Q: A tryptophan stands out in the site on this target, an XRE family transcriptional regulator from Burkholderiales. The binder is a 65-residue minibinder.

Target: MNNLPLLGGAVNGPSFLPVDEVAKCLTYREIVRLSWAHRRVKGMTQRTLAELIGCYPSHVSDYLQSDDKPARRDLPAQRLGEWASAVGNWGVQQWLNRQANLTIMEEVIAQRAA

Starting binder: SDERFDRHLEMVKEMMEGMDPEMKKQFFDMQFGSVEELAEYGVDPAIVQERKDKIQALKDEMMAQ

Backbone model:
Amino acid sequence: MNNLPLLGGAVNGPSFLPVDEVAKCLTYREIVRLSWAHRRVKGMTQRTLAELIGCYPSHVSDYLQSDDKPARRDLPAQRLGEWASAVGNWGVQQWLNRQANLTIMEEVIAQRAA
Amino acid sequence: SDERFDRHLEMVKEMMEGMDPEMKKQFFDMQFGSVEELAEYGVDPAIVQERKDKIQALKDEMMAQ
Repeated sequence: MNNLPLLGGAVNGPSFLPVDEVAKCLTYREIVRLSWAHRRVKGMTQRTLAELIGCYPSHVSDYLQSDDKPARRDLPAQRLGEWASAVGNWGVQQWLNRQANLTIMEEVIAQRAA
Repeated sequence: SDERFDRHLEMVKEMMEGMDPEMKKQFFDMQFGSVEELAEYGVDPAIVQERKDKIQALKDEMMAQ
């Protein structure tokens, strides 16, 4: 989305990430990192992001670390809306929705409905 | 199960908090698409329609706000 809606729409609201990129993420932490990588403002620092979502910068650093150690903090559900607004995409919400749908489909396949 | 789908819809409602109306409409379109995908796996068309009706009812409720 590279142009503003002229009337009645949200200006610069978050956009959806490409479905195929979201689908490649196997874990919650992977989609959080992808969402950050697609941030609308490439110059935004982790400190600024932390300020926008209401947490310490060390928490944002934890969310983004690729080592996925158990002690790393995860982006909590209560900050998802602020995260999306700050980075400019709904990637995390898209992934969560996809995971729930996949679980539903696995149940269908196991019941041999096809 | 129906219970799992109903819980999914409650999560969808929560996920859309903070979305403007245009984004909510797009997110609902994604929900309809996910349900249509079930038909490709042989789910009874009556079940697919029932789930679409639930999505539509939620959409009507939330877009009236």

How do they meet?

A: Every structure and outcome here is predicted, and none rests on a binding measurement. That tryptophan, target W90, lies against binder M19 and M23. Binder H8 and Q31, from the first and second helices, hydrogen-bond to target N97, while binder R4 forms a salt bridge with target E107.

Q: What do the binder mutations S1K, D20P and S34L do together?

A: Predicted binding is weaker. Originally, binder S1 makes a backbone hydrogen bond with target E107, binder S34 rests on target N101, and loop residue D20 has no steady partner. The mutant cannot be placed reliably, and no single mutation can be blamed.

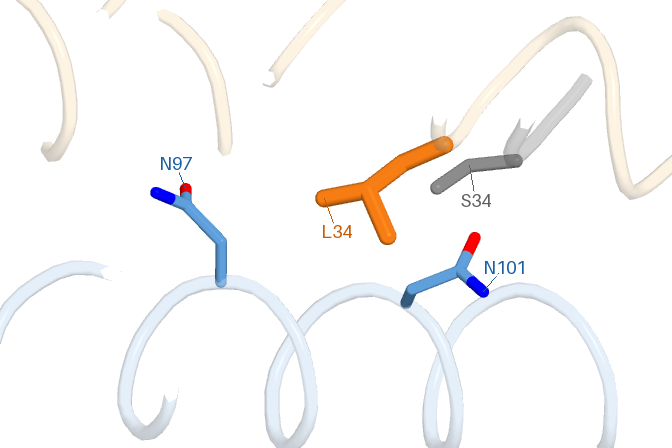
S34L beside target N97 and N101, with the old side chain gray, the new one orange and target residues blue. These views use one predicted model apiece and draw its polar contacts as dashes; a bond that most other predictions lack is treated as absent in the text.

Q: And M19S, E37N and A57E?

A: These also weaken predicted binding, so the start remains the current lead. Binder M19 and E37 touch target W90 and M105 respectively, while binder A57 has no lasting contact. Serine may cover the tryptophan poorly, but the mutant's pose is uncertain and the effects are inseparable.

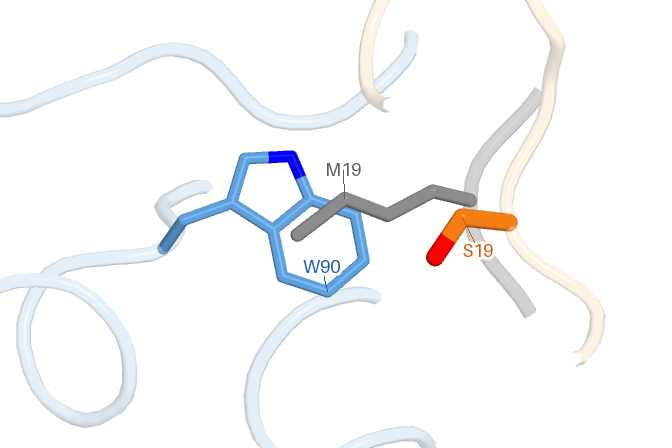
M19S near target W90, overlaid on the earlier pose.

Q: What about E37L alone?

A: Predicted binding is much stronger, and this becomes the current lead. The helix 2 glutamate lay against target M105, yet leucine has no steady contact. Instead, the pose shifts: binder E14 meets target A77, and binder M15 gains target L80 and a backbone-to-backbone hydrogen bond with target G81. Binder R4 loses its salt bridge, and binder H8 leaves target I104. The benefit seems to come from this repositioning.

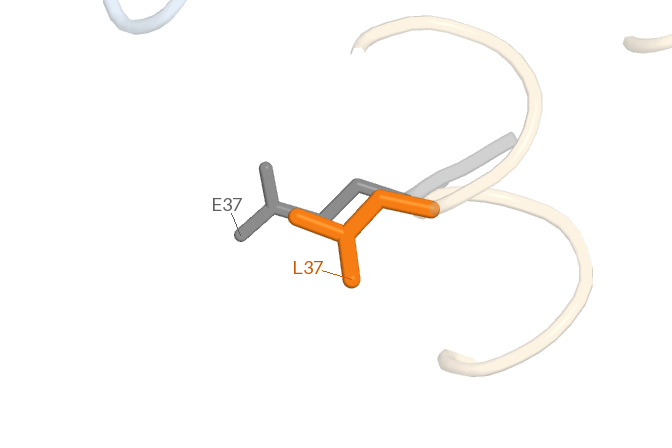
E37L, with the old binder overlaid on the new pose.

Q: With E37L carried forward, how does H8R fare?

A: It gives much weaker predicted binding. The helix 1 histidine nestles against target L96, N97 and A100, hydrogen-bonding to N97. Arginine yields no dependable pose, perhaps because a long, charged chain suits this patch less than a ring does.

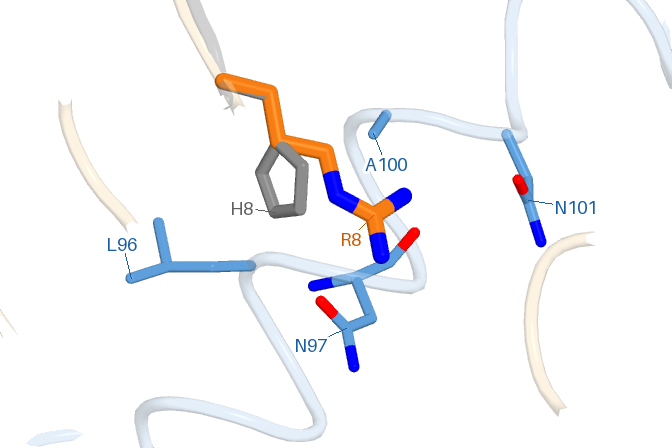
H8R on the earlier pose, near target L96, N97 and A100.

Q: What happens with M30L?

A: Predicted binding becomes far weaker. This helix 2 methionine contacts target F16, W90 and Q93. Leucine is also hydrophobic, but its branched shape may fit less well, though there is no trustworthy pose to confirm that.

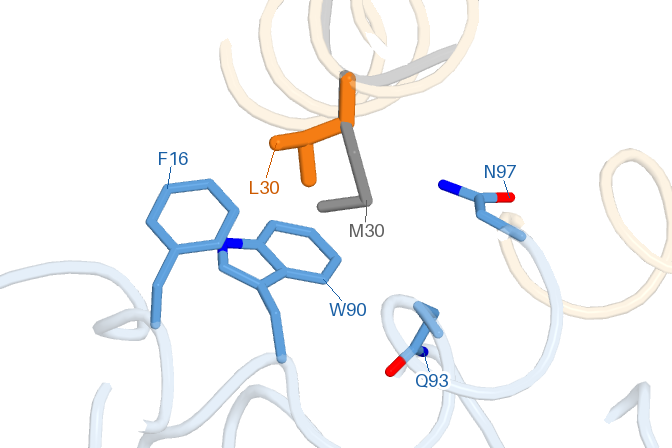
M30L on the earlier pose, near target F16, W90 and Q93.

Q: And V12Y, M15P and M30L together?

A: Again, predicted binding is much weaker, with no settled pose. Binder V12 has no steady contact, but binder M15 touches target L80, Q93 and L96. Proline could disrupt that packing and helix 1 itself, although M30L already does badly alone.

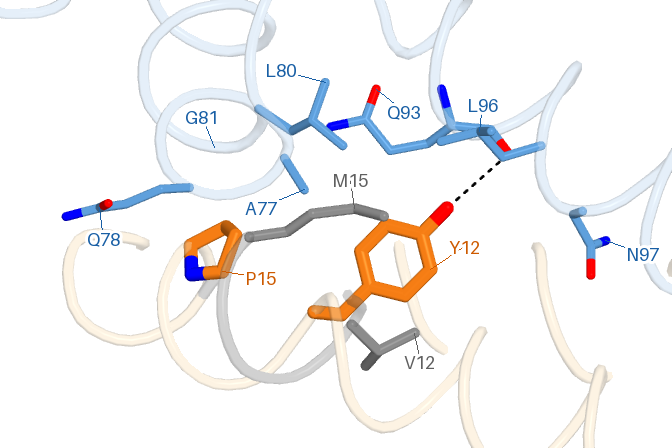
M15P and V12Y, with target residues including L80, G81, Q93 and L96.

Q: How about Q26I?

A: The mutant is predicted to bind much more weakly and cannot be positioned with confidence. The helix 2 glutamine only grazes target P14 and W90, so its contacts do not explain so large a loss.

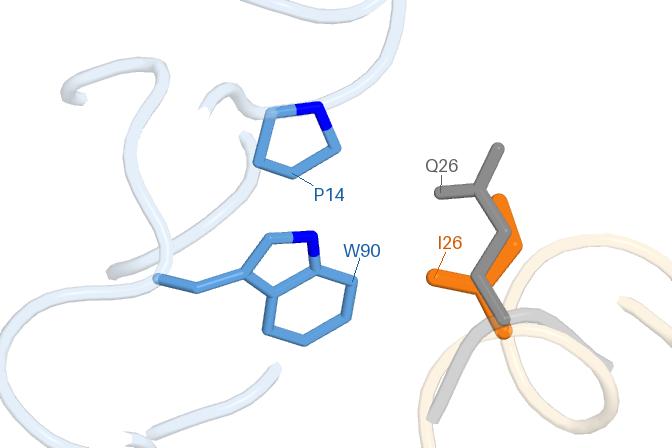
Q26I on the earlier pose, beside target P14 and W90.

Q: What does M30Y do?

A: It makes predicted binding much weaker. Tyrosine keeps target F16 but trades target W90 and Q93 for Q94 and N97. Binder S34 also moves its hydrogen bond from target N101 to N97. Taken with M30L, this suggests the position prefers methionine's slender, flexible chain.

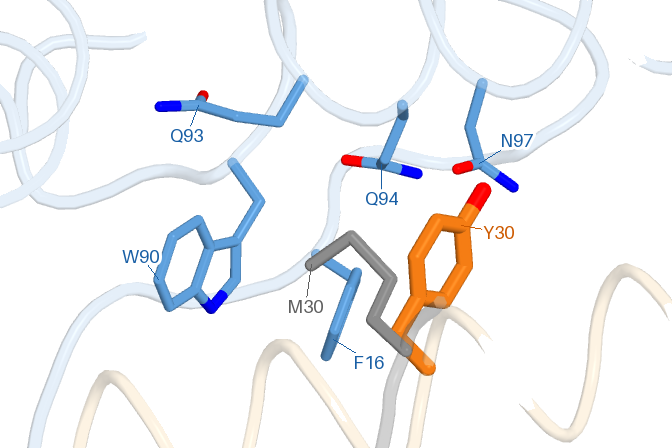
M30Y among target F16, W90, Q93, Q94 and N97.

Q: And the charge reversal R4E?

A: Predicted binding is weaker. Either side chain merely brushes target T103 from helix 1, and the salt bridge is already absent in the current lead. Binder S34 again switches its hydrogen bond from target N101 to N97, but the contacts offer no clear cause.

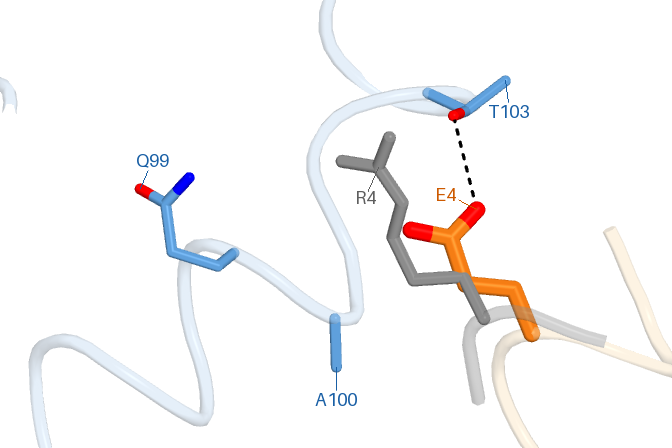
R4E near target Q99, A100 and T103.

Q: What comes of G42I?

A: Much weaker predicted binding, with no reliable pose. The glycine, in the loop after helix 2, hardly reaches target V108. Glycine allows backbone angles that isoleucine resists, so the loop's shape may be what suffers.

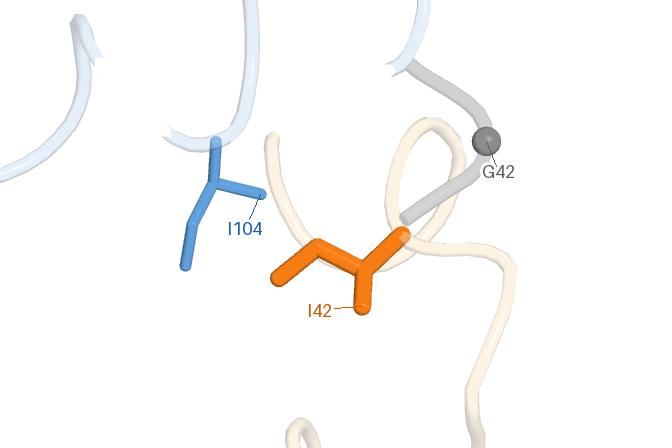
G42I on the earlier pose, near target I104.

Q: How does F27Y compare?

A: Its predicted binding is weaker than the current lead's. Both rings reach from helix 2 to target W90 and Q93, but binder M15 loses target L96, and binder S34 stops resting on target N97. The added hydroxyl may disturb the surrounding fit.

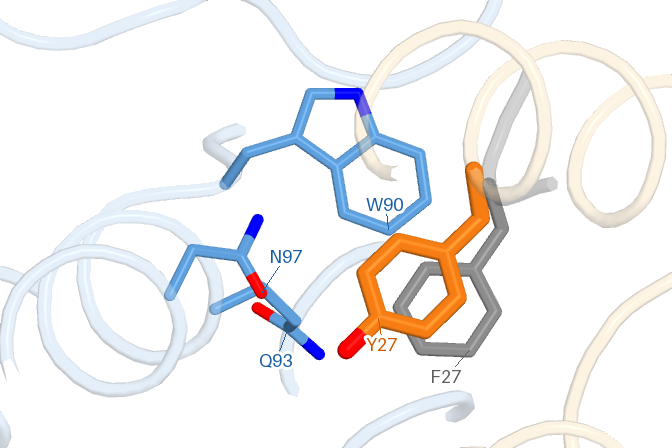
F27Y beside target W90, Q93 and N97.

Q: And M15V?

A: Binding is predicted to be far weaker, and the pose is unresolved. Methionine spans target L80, Q93 and L96 while its backbone bonds to target G81. Valine is shorter and less suited to helices, so, like proline, it may sacrifice both reach and backbone geometry.

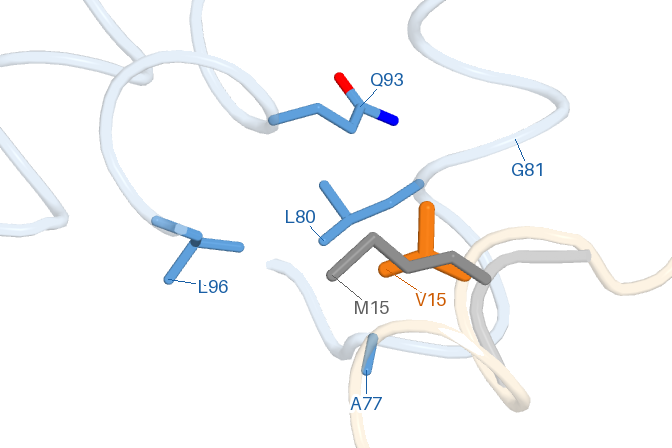
M15V on the earlier pose, near target L80, G81, Q93 and L96.

Q: What about Q31M?

A: Predicted binding weakens sharply. Glutamine hydrogen-bonds to target N97, and methionine lacks the amide for that bond. With no convincing pose for the mutant, though, the cause stays open.

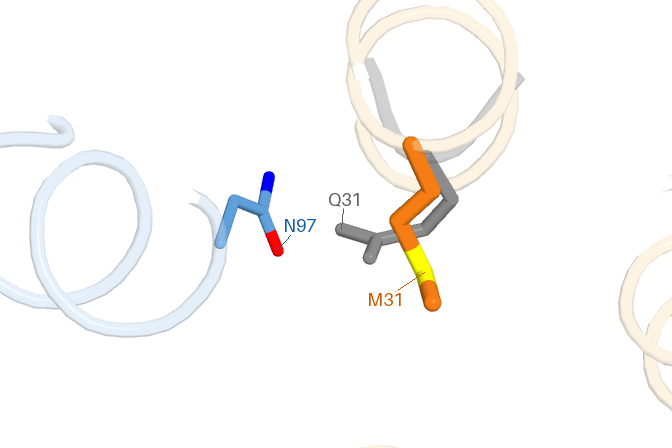
Q31M on the earlier pose, beside target N97.

Q: What if F27I, Q31L and Y41N are combined?

A: Predicted binding is much weaker, and the placement is uncertain. Three helix 2 contacts are at stake: binder F27 with target W90 and Q93, binder Q31 with target N97, and binder Y41 with target M105. Removing two rings may cost packing, but no mutation is isolated.

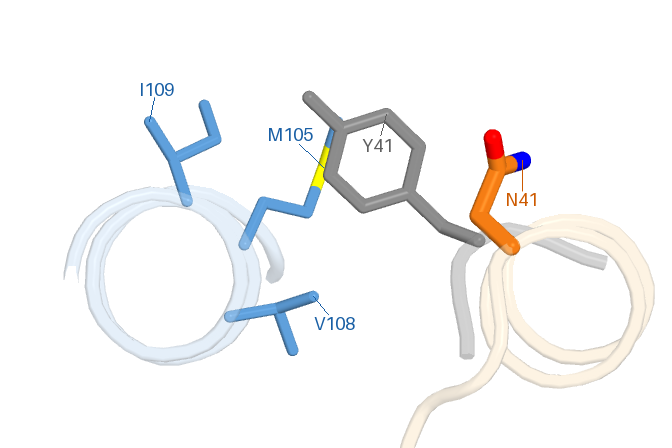
Y41N on the earlier pose, near target M105, V108 and I109.

Q: How does H8Y fare?

A: Predicted binding is stronger, so H8Y joins E37L in the current lead. Tyrosine keeps histidine's contacts with target L96, N97 and A100, including the hydrogen bond. Its larger, neutral ring may cover the patch better than histidine or arginine. Binder S34 shifts its hydrogen bond to target N97, but that happens in losing mutants too.

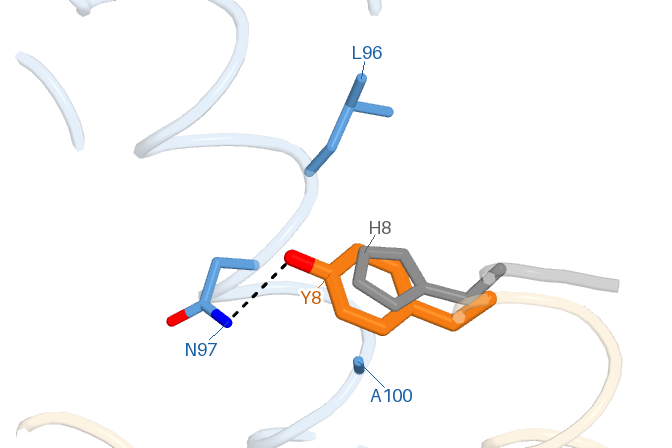
H8Y against target L96, N97 and A100.

Q: From there, what do M11L, E17N and Q31I do?

A: They strengthen predicted binding, and all three are kept. In helix 1, binder L11 retains target L96 but loses target A77. In the following loop, binder N17 hydrogen-bonds to the backbone of target Q78, which glutamate only skimmed. Binder I31 gives up the hydrogen bond to target N97, so that bond appears dispensable here and may not explain Q31M.

Elsewhere, binder M30 exchanges target W90 and Q93 for N97, binder S34 replaces a backbone hydrogen bond to target N101 with another bond to that residue, and binder Y41 gains a backbone hydrogen bond with target R112. The credit cannot be divided among the mutations.

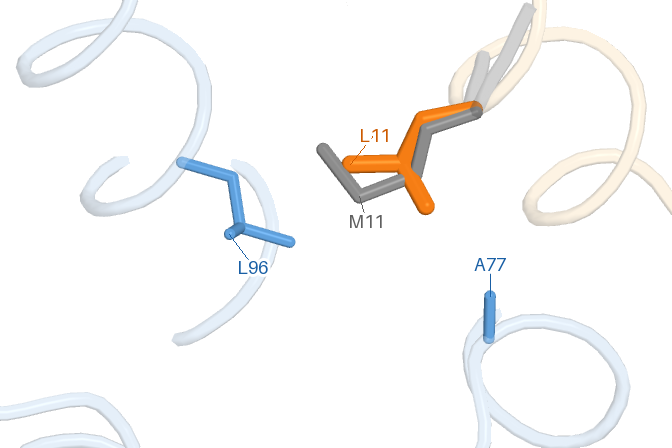
M11L near target A77 and L96.

Q: Which design is best overall?

A: The one carrying H8Y, M11L, E17N, Q31I and E37L. Its interface is confidently modelled, and its predicted binding is much stronger than the start's.

Final binder: SDERFDRYLELVKEMMNGMDPEMKKQFFDMIFGSVELLAEYGVDPAIVQERKDKIQALKDEMMAQ

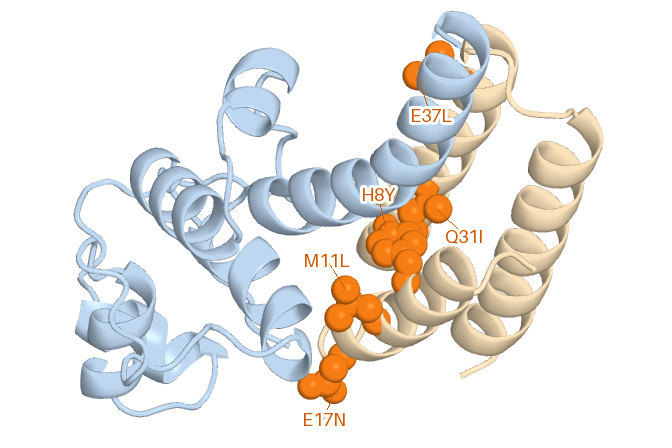
The whole final complex, with the target pale blue, the binder pale orange and side chains that differ from the start as orange spheres.

Q: So what does this target want from a binder?

A: The predictions favor hydrophobic packing edged with hydrogen bonds. On binder helix 1, that means tyrosine at 8 against target L96, N97 and A100, and a long methionine at 15 reaching target L80, Q93 and L96. Binder M19, M23, Q26 and F27 surround target W90, with phenylalanine preferred to tyrosine at 27, while flexible binder M30 meets target F16. Binder S34 supplies hydrogen bonds to target N97 and N101, and binder L38 and Y41 cover target M105. Leucine is favored at binder position 37 despite having no steady contact.

In the binder, the predictions argue against arginine at 8, valine at 15, leucine or tyrosine at 30, and methionine at 31. They also disfavor glutamate at 4 and isoleucine at 26 or 42, so a position with little target contact is not necessarily free to change.